# Shaping an antibody against a ubiquitin-like domain

The target is a ubiquitin-like domain-containing protein, or possibly one domain of it.

Target sequence: MAEVYVVRVTVGNNVQKETKDVPSTETLRTTLENANIDYTRGITTLDGSSLKAGDMDKTYAELGITGRTFLLNVVKADNA

The site spans several strands and their neighbouring loops. The binder is an antibody Fv, numbered sequentially along each chain.

Starting design: VH: EVQLVESGGNLVQPGGSLRLSCEVSGFTFSGSIMSWVRQAPGQGLEWLSIIQFIGSTNYAESVKDRFTISRPDSKNTLYLQMNSLRAEDTGTYFCARNSIEDNIFPDVWGQGTTVTVSS VL: DIQMTQSPSSLSASVGDRVTITCQASQDVLFFVNWYQQKPGKAPKLLIYGAKTLHTGVSSKFSGSGSGTHFTLTISSLQPEDIATYYCQQGLLQPFSFGGGTKVEIK

Co-folded model of the target and the binder:
Amino acid sequence: MAEVYVVRVTVGNNVQKETKDVPSTETLRTTLENANIDYTRGITTLDGSSLKAGDMDKTYAELGITGRTFLLNVVKADNA
Amino acid sequence: EVQLVESGGNLVQPGGSLRLSCEVSGFTFSGSIMSWVRQAPGQGLEWLSIIQFIGSTNYAESVKDRFTISRPDSKNTLYLQMNSLRAEDTGTYFCARNSIEDNIFPDVWGQGTTVTVSS
Amino acid sequence: DIQMTQSPSSLSASVGDRVTITCQASQDVLFFVNWYQQKPGKAPKLLIYGAKTLHTGVSSKFSGSGSGTHFTLTISSLQPEDIATYYCQQGLLQPFSFGGGTKVEIK
Repeated sequence: MAEVYVVRVTVGNNVQKETKDVPSTETLRTTLENANIDYTRGITTLDGSSLKAGDMDKTYAELGITGRTFLLNVVKADNA
Repeated sequence: EVQLVESGGNLVQPGGSLRLSCEVSGFTFSGSIMSWVRQAPGQGLEWLSIIQFIGSTNYAESVKDRFTISRPDSKNTLYLQMNSLRAEDTGTYFCARNSIEDNIFPDVWGQGTTVTVSS
Repeated sequence: DIQMTQSPSSLSASVGDRVTITCQASQDVLFFVNWYQQKPGKAPKLLIYGAKTLHTGVSSKFSGSGSGTHFTLTISSLQPEDIATYYCQQGLLQPFSFGGGTKVEIK
């Protein structure tokens, strides 16, 4: 297996966000849960793309993420 | 020094095909996120496509299913294959490297290559 | 898709004027707005990312503000070298759409 490395992730939603260093072996779901982000509402994106089926349970290493990434739950837009 | 050099722009008839190339240097291409952005004459910028380092791709709806972004690992070259070209595809095509410092955004741009779709 | 509405579409100002350009997003984009300068015949150049952060090497005459859906770019003292078209771009959701541009000229 490849070596474990550190990923700097900004995890959050419209209300709260934090930037934290996580091991490349952490899953996206674990990152969201540890940040107390309710991902059952809206859509969850990784670097601006909606997650594919099953990606929530993949690690950063399995997804090929090697550095800085953005894991955001995006809620519906207002009437701007 | 980071450099992006586009090529392959040409005059082509509607319905035709063209492949654009973007030669990169001065950074590690295999670990990068790359984009294509176009600009019709006298008009604004239009985001077209992105390819991430593991090959994940996305496209603007206007070009989806007609254009294909690719990055063969061995060549330090980004490609845009354009099929079923239309007059509205006329413009200057820029490749761009994306920074991931704050979010994903073009931080280095090539000089552009011009595509004209005309009968 | 997120639409970015930029205003004005063009403006004319005197040397030394303070210029403000605005950008409105069709939905909340948090702070993920970038600003670019494009001079005639040239590629766009990044000025500001993350709504407020000045890109390395960019003059401090440029500043950005805003969050959510309303964003501004300010040029503190307009000079001839600032004649360009300016674009905002949202970086929250693909496609990472651009605003329509603001052409800045000197009268």

Initially, the heavy-chain loops lie near target Asp47, Gly64 and Arg68, and the light-chain loops near Asn14, Gly48 and Val74. Nothing here has been made or tested; all structures and binding effects are computed. Each round mutates the best design so far, the incumbent.

## 1. What do heavy-chain Gln52Tyr, Ile100Trp and Asn103Met do?

Together they are predicted to impair binding. In CDR-H3, Ile100 packs against target Arg68 and Asn103 grazes Phe70, while Gln52 in CDR-H2 brushes target Asp47. The mutant cannot be placed reliably. Three larger side chains may crowd the site, but none can be singled out.

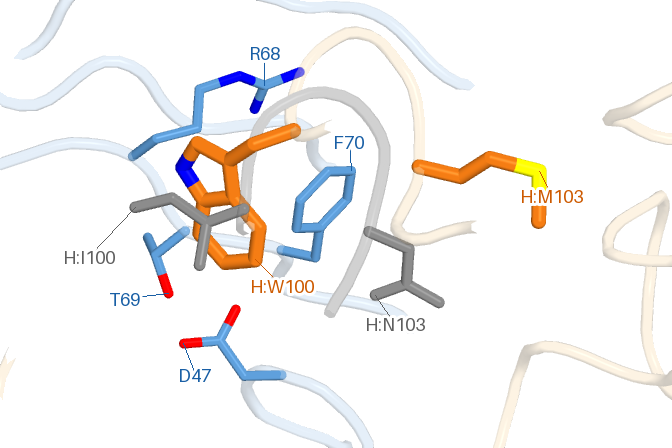
Heavy-chain Ile100Trp and Asn103Met near target Asp47, Arg68 and Phe70, with old side chains gray, new ones orange and target residues blue. Only one of the repeated predictions is pictured each time, with dashes for its possible hydrogen bonds; the description keeps to bonds found in a majority of the models.

## 2. How does heavy-chain Asp102Tyr fare?

It ranks worse. This CDR-H3 aspartate only skims target Phe70, yet with tyrosine the binding arrangement becomes uncertain. So faint a contact does not explain the loss.

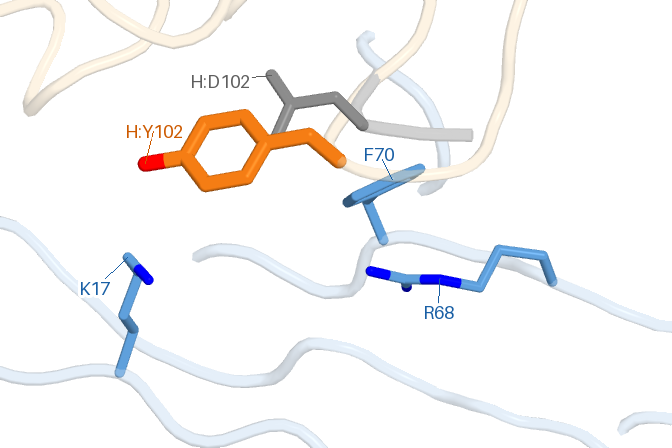
Heavy-chain Asp102Tyr beside target Lys17, Arg68 and Phe70.

## 3. What about heavy-chain Asp102Pro?

This is also expected to hurt. The faint contact with target Phe70 again gives way to an unreliable model. Both replacements remove a negative charge, suggesting that it matters here.

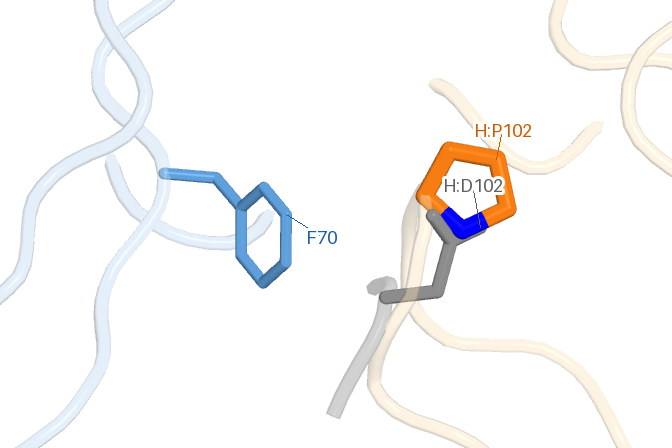
Heavy-chain Asp102Pro beside target Phe70.

## 4. What comes of heavy-chain Ile100Tyr and Asn103Gly?

The pair is predicted to improve binding and becomes the incumbent. Tyr100 packs on target Arg68 as isoleucine does, and Gly103 still grazes Phe70. The backbone of heavy-chain Glu101 gains a hydrogen bond to target Arg68. Glycine's flexibility may let CDR-H3 settle, though the mutations' effects cannot be separated.

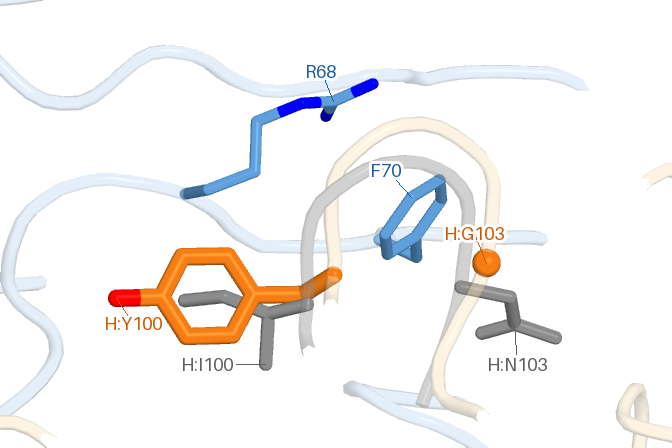
Heavy-chain Ile100Tyr and Asn103Gly with target Arg68 and Phe70.

## 5. How does light-chain Phe96Pro compare?

The mutant is expected to be a weaker binder. Phe96 in CDR-L3 rests on target Gly48, where the absent side chain lets a ring approach the backbone. Proline makes no lasting contact. Heavy-chain Gln52 and Ile104 also lose their hold on target Asp47, so the ring may support the surrounding interface.

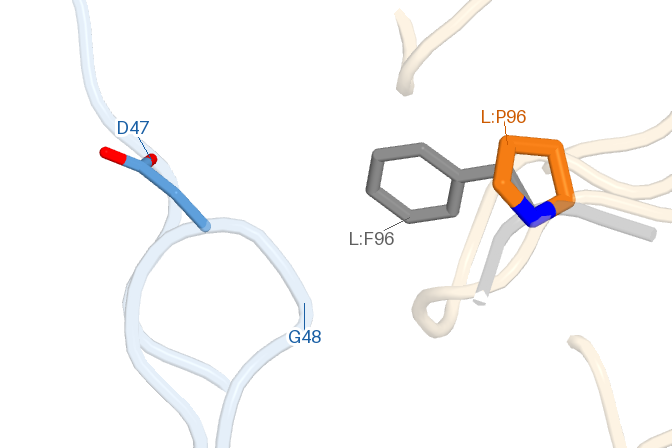
Light-chain Phe96Pro near target Asp47 and Gly48.

## 6. What does heavy-chain Ile104Val change?

It is predicted to bind more weakly. Ile104 in CDR-H3 packs against target Asp47 and Phe70. Valine, one carbon smaller, holds neither steadily and probably lacks the reach.

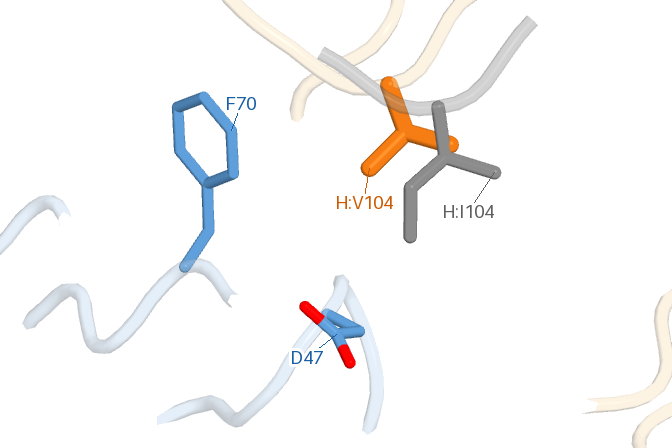
Heavy-chain Ile104Val near target Asp47 and Phe70.

## 7. How does light-chain Leu30Asp do?

It ranks worse. Leu30 in CDR-L1 lies against target Asn13 and Asn14, whereas the aspartate version has no dependable placement. A short, charged side chain may be a poor substitute for leucine's nonpolar packing.

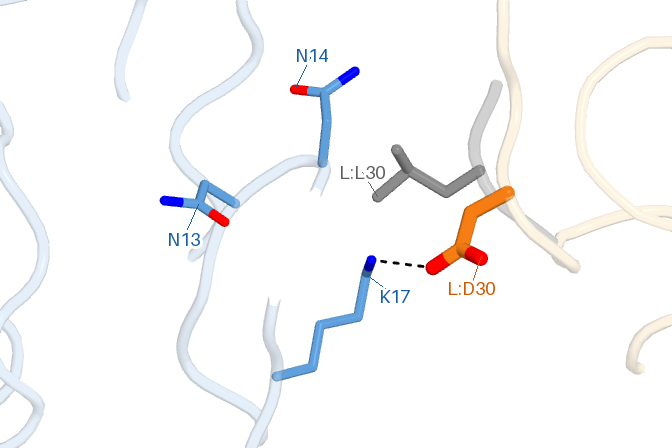
Light-chain Leu30Asp near target Asn13, Asn14 and Lys17.

## 8. What is the effect of heavy-chain Ile54Val?

Predicted binding is about the same, so the incumbent stays. Either CDR-H2 side chain packs on target Gly64, suggesting that the extra carbon is dispensable. Elsewhere, light-chain Gln94 gains a hydrogen bond to target Ser49, while light-chain Phe31 loses its packing on target Lys17.

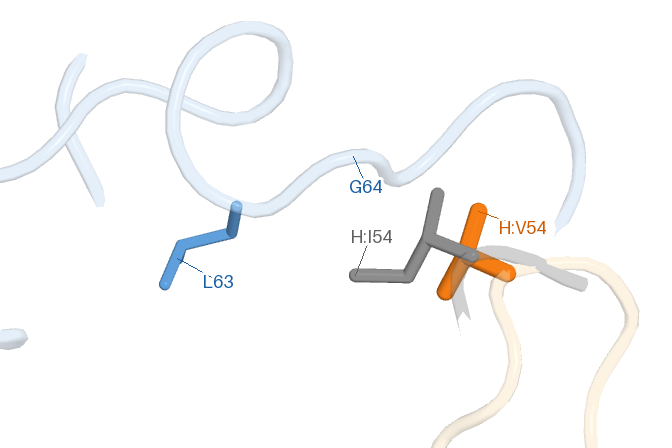
Heavy-chain Ile54Val beside target Leu63 and Gly64.

## 9. What happens with light-chain Gln94Arg?

It is predicted to impair binding. Gln94 in CDR-L3 hydrogen-bonds to the backbone of target Asp47, and both packs and pairs backbones with Gly48. Arginine leaves the complex poorly defined. Despite the nearby acid, it may be too long for this close fit.

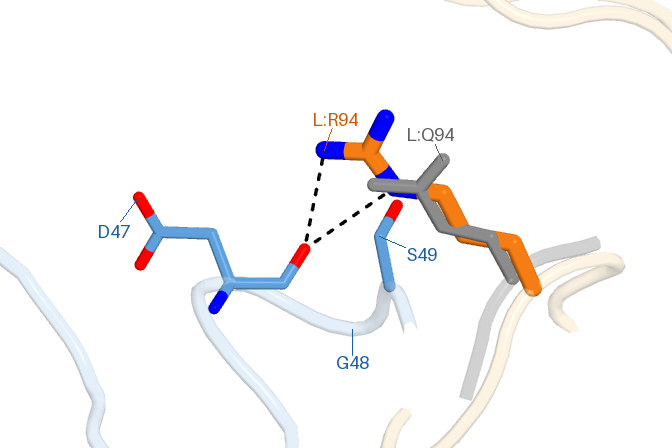
Light-chain Gln94Arg beside target Asp47, Gly48 and Ser49.

## 10. Where does heavy-chain Tyr100Thr land?

It ranks better and is carried forward. Threonine keeps the packing on target Arg68 and adds a hydrogen bond to it from its own backbone. Light-chain Gln94 also bonds to target Ser49. The smaller side chain may let CDR-H3 sit closer.

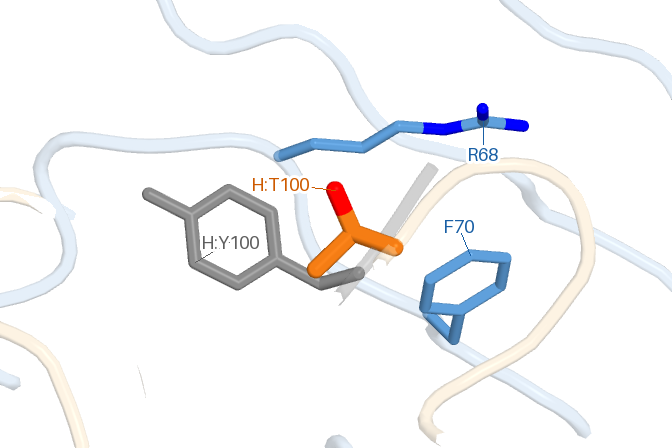
Heavy-chain Tyr100Thr near target Arg68 and Phe70.

## 11. What do heavy-chain Ile33Phe and Ile54Ser bring?

They are expected to help, and both are kept. In CDR-H1, Ile33 has no persistent contact, but phenylalanine reaches target Asp47, which loses its hydrogen bond from heavy-chain Gln52. Ser54 trades packing on target Gly64 for light touches there and at Leu63. Light-chain Phe32 gains packing on target Phe70. The added packing plausibly outweighs the losses, though neither mutation is tried alone.

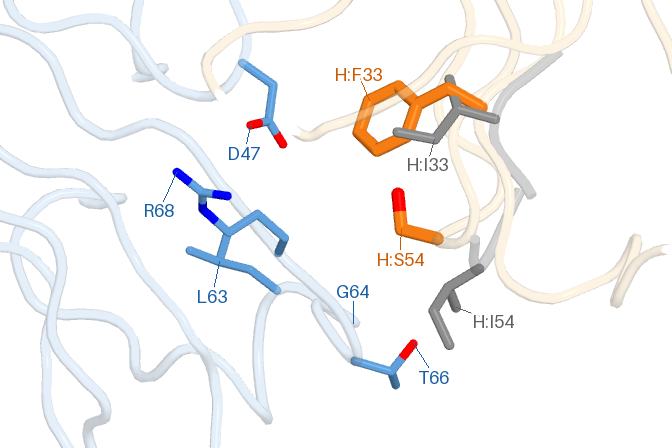
Heavy-chain Ile33Phe and Ile54Ser near target Asp47, Leu63 and Gly64.

## 12. How do light-chain Gln27Phe, Asp28Leu and Phe31Asp fare?

This CDR-L1 trio is predicted to bind more tightly and becomes the incumbent. Gln27 only brushes target Lys76 and Ala77, whereas phenylalanine packs along Val74, Val75 and Lys76. Leu28 replaces aspartate's hydrogen bond to target Asn14 with one from its backbone, and adds packing. Asp31 turns phenylalanine's packing on target Lys17 into a salt bridge.

Light-chain Leu30 also shifts from target Asn13 toward Val15 and Lys17. Better matching of nonpolar surfaces and charges may explain the gain, but the credit belongs to the set.

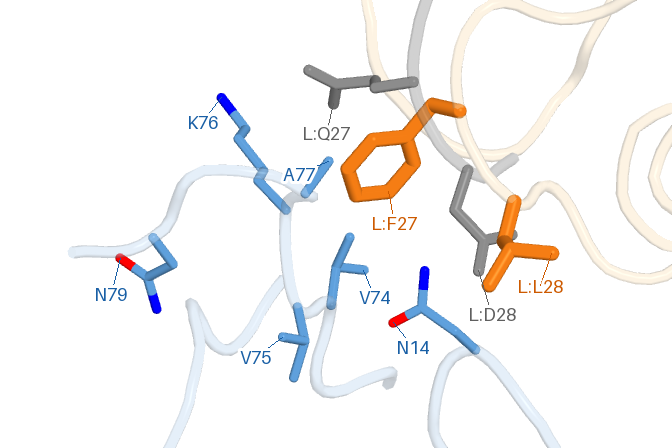
Light-chain Gln27Phe and Asp28Leu near target Asn14, Val74, Val75 and Lys76.

## 13. What follows from light-chain Phe27Trp?

The result is expected to be a stronger binder and takes over as incumbent. Tryptophan covers the same target stretch, Val74 to Lys76. Light-chain Leu28 and Leu30 gain backbone-to-backbone hydrogen bonds with target Ala77 and Asn14, respectively. The broader ring may seat CDR-L1 better.

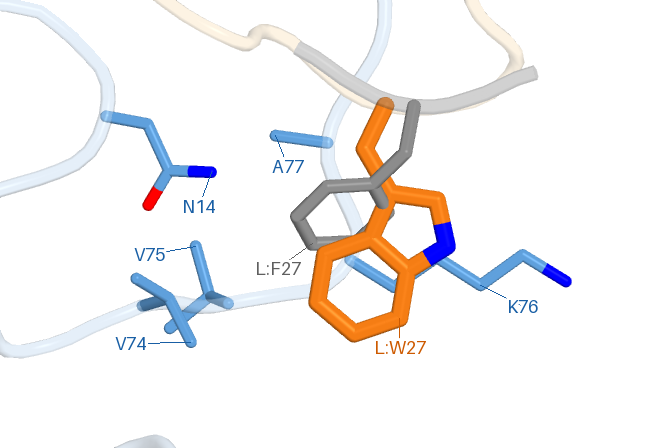
Light-chain Phe27Trp beside target Val74, Val75, Lys76 and Ala77.

## 14. What do heavy-chain Gly103Pro and light-chain Leu30Pro do?

The combination ranks worse. Position 103 still skims target Phe70. Leu30 bonds to the backbone of target Asn14 and packs on Val15, Gln16 and Lys17, but Pro30 merely rests against Asn14. Proline has no backbone NH to donate, a plausible cause, although stiffening CDR-H3 could also contribute.

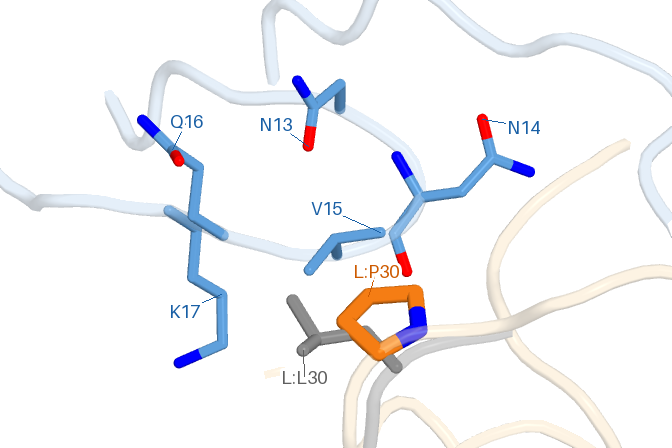
Light-chain Leu30Pro beside target Asn13 through Lys17.

## 15. How does heavy-chain Thr100Tyr do with light-chain Leu92His and Gln94His?

These are predicted to impair binding greatly. Tyr100 still packs on target Arg68, His92 in CDR-L3 adds target Leu72 to leucine's Val74 contact, and His94 preserves glutamine's contacts.

Elsewhere, new bonds form to target Ser49, Arg68 and Ala77. However, heavy-chain Asp102 loses a salt bridge the incumbent makes with target Lys17, and light-chain Leu28 loses its hydrogen bonds to target Asn14 and Ala77. Undoing round 10 may contribute, but these mixed changes do not explain the size of the drop.

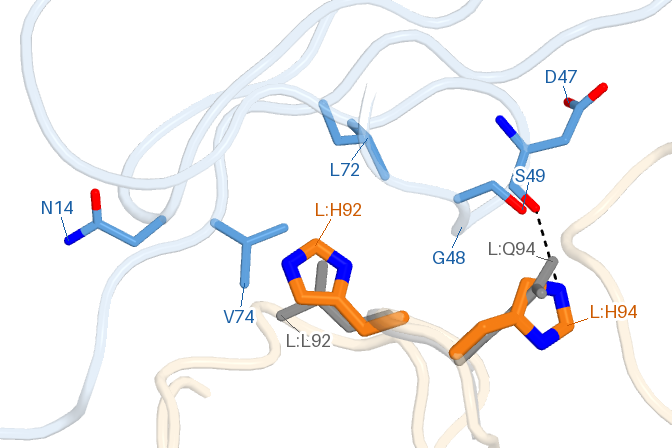
Light-chain Leu92His and Gln94His near target Asp47, Gly48, Leu72 and Val74.

## 16. What comes of heavy-chain Phe53Asn with light-chain Asp31Gly and Leu92Gln?

They rank far worse. In CDR-H2, Phe53 grazes target Gly64 and Thr66, and asparagine only Thr66. Gly31 gives up the salt bridge to target Lys17, while Gln92 puts a polar group against nonpolar target Val74. Light-chain Leu28 and Leu30 lose their backbone pairings, despite heavy-chain gains at target Asp47 and Ser49. A loosened CDR-L1 is a plausible cause, though no mutation is isolated.

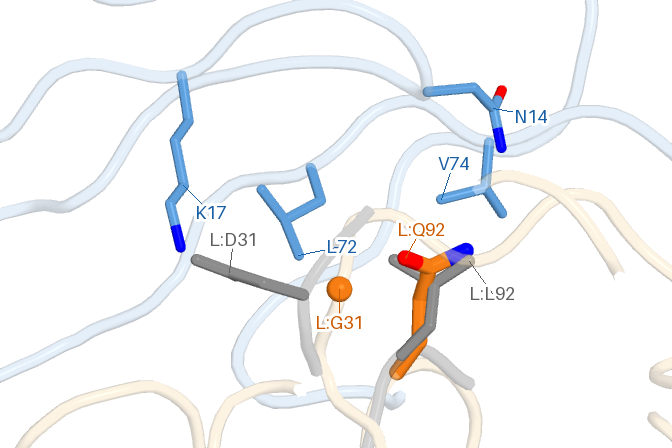
Light-chain Asp31Gly and Leu92Gln near target Lys17, Leu72 and Val74.

## What this target wants

The best design comes from round 13 and ranks far better than the start, with a confidently modelled interface. It carries heavy-chain Ile33Phe, Ile54Ser, Ile100Thr and Asn103Gly, plus light-chain Gln27Trp, Asp28Leu and Phe31Asp.

Final design: VH: EVQLVESGGNLVQPGGSLRLSCEVSGFTFSGSFMSWVRQAPGQGLEWLSIIQFSGSTNYAESVKDRFTISRPDSKNTLYLQMNSLRAEDTGTYFCARNSTEDGIFPDVWGQGTTVTVSS VL: DIQMTQSPSSLSASVGDRVTITCQASWLVLDFVNWYQQKPGKAPKLLIYGAKTLHTGVSSKFSGSGSGTHFTLTISSLQPEDIATYYCQQGLLQPFSFGGGTKVEIK

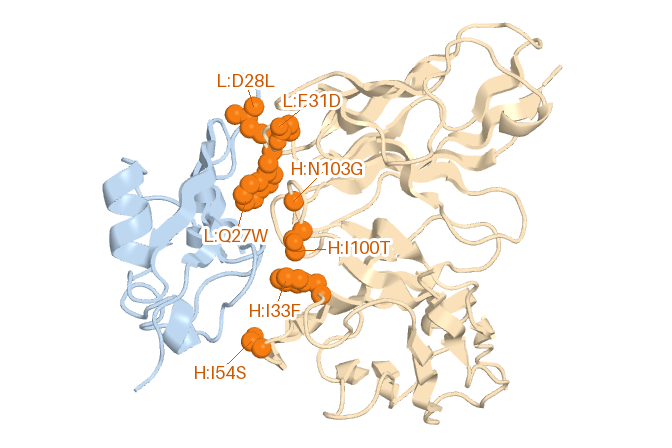
The whole final complex, with the target pale blue, the binder pale orange and side chains that differ from the start as orange spheres.

On the light chain, the predictions favor a large aromatic at 27 along target Val74 to Lys76, and leucines at 28 and 30 whose backbones bond to target Ala77 and Asn14. Light-chain Gln94 and Phe96 hold the target's Gly48 loop, while light-chain Phe32 and Leu92 give nonpolar cover to target Phe70, Leu72 and Val74.

On the heavy chain, they favor compact threonine at 100 against target Arg68 and full-length isoleucine at 104 against target Asp47 and Phe70. Phe33 and Gly103 have support only in combinations, and position 54 appears tolerant. Between the chains, target Lys17 suits acidic partners: heavy-chain Asp102 and light-chain Asp31.

The predictions argue against replacing heavy-chain Asp102 with tyrosine or proline, shortening heavy-chain Ile104, or giving the light chain aspartate at 30, arginine at 94 or proline at 96. Less certainly, they disfavor light-chain proline at 30, glycine at 31 and polar residues at 92.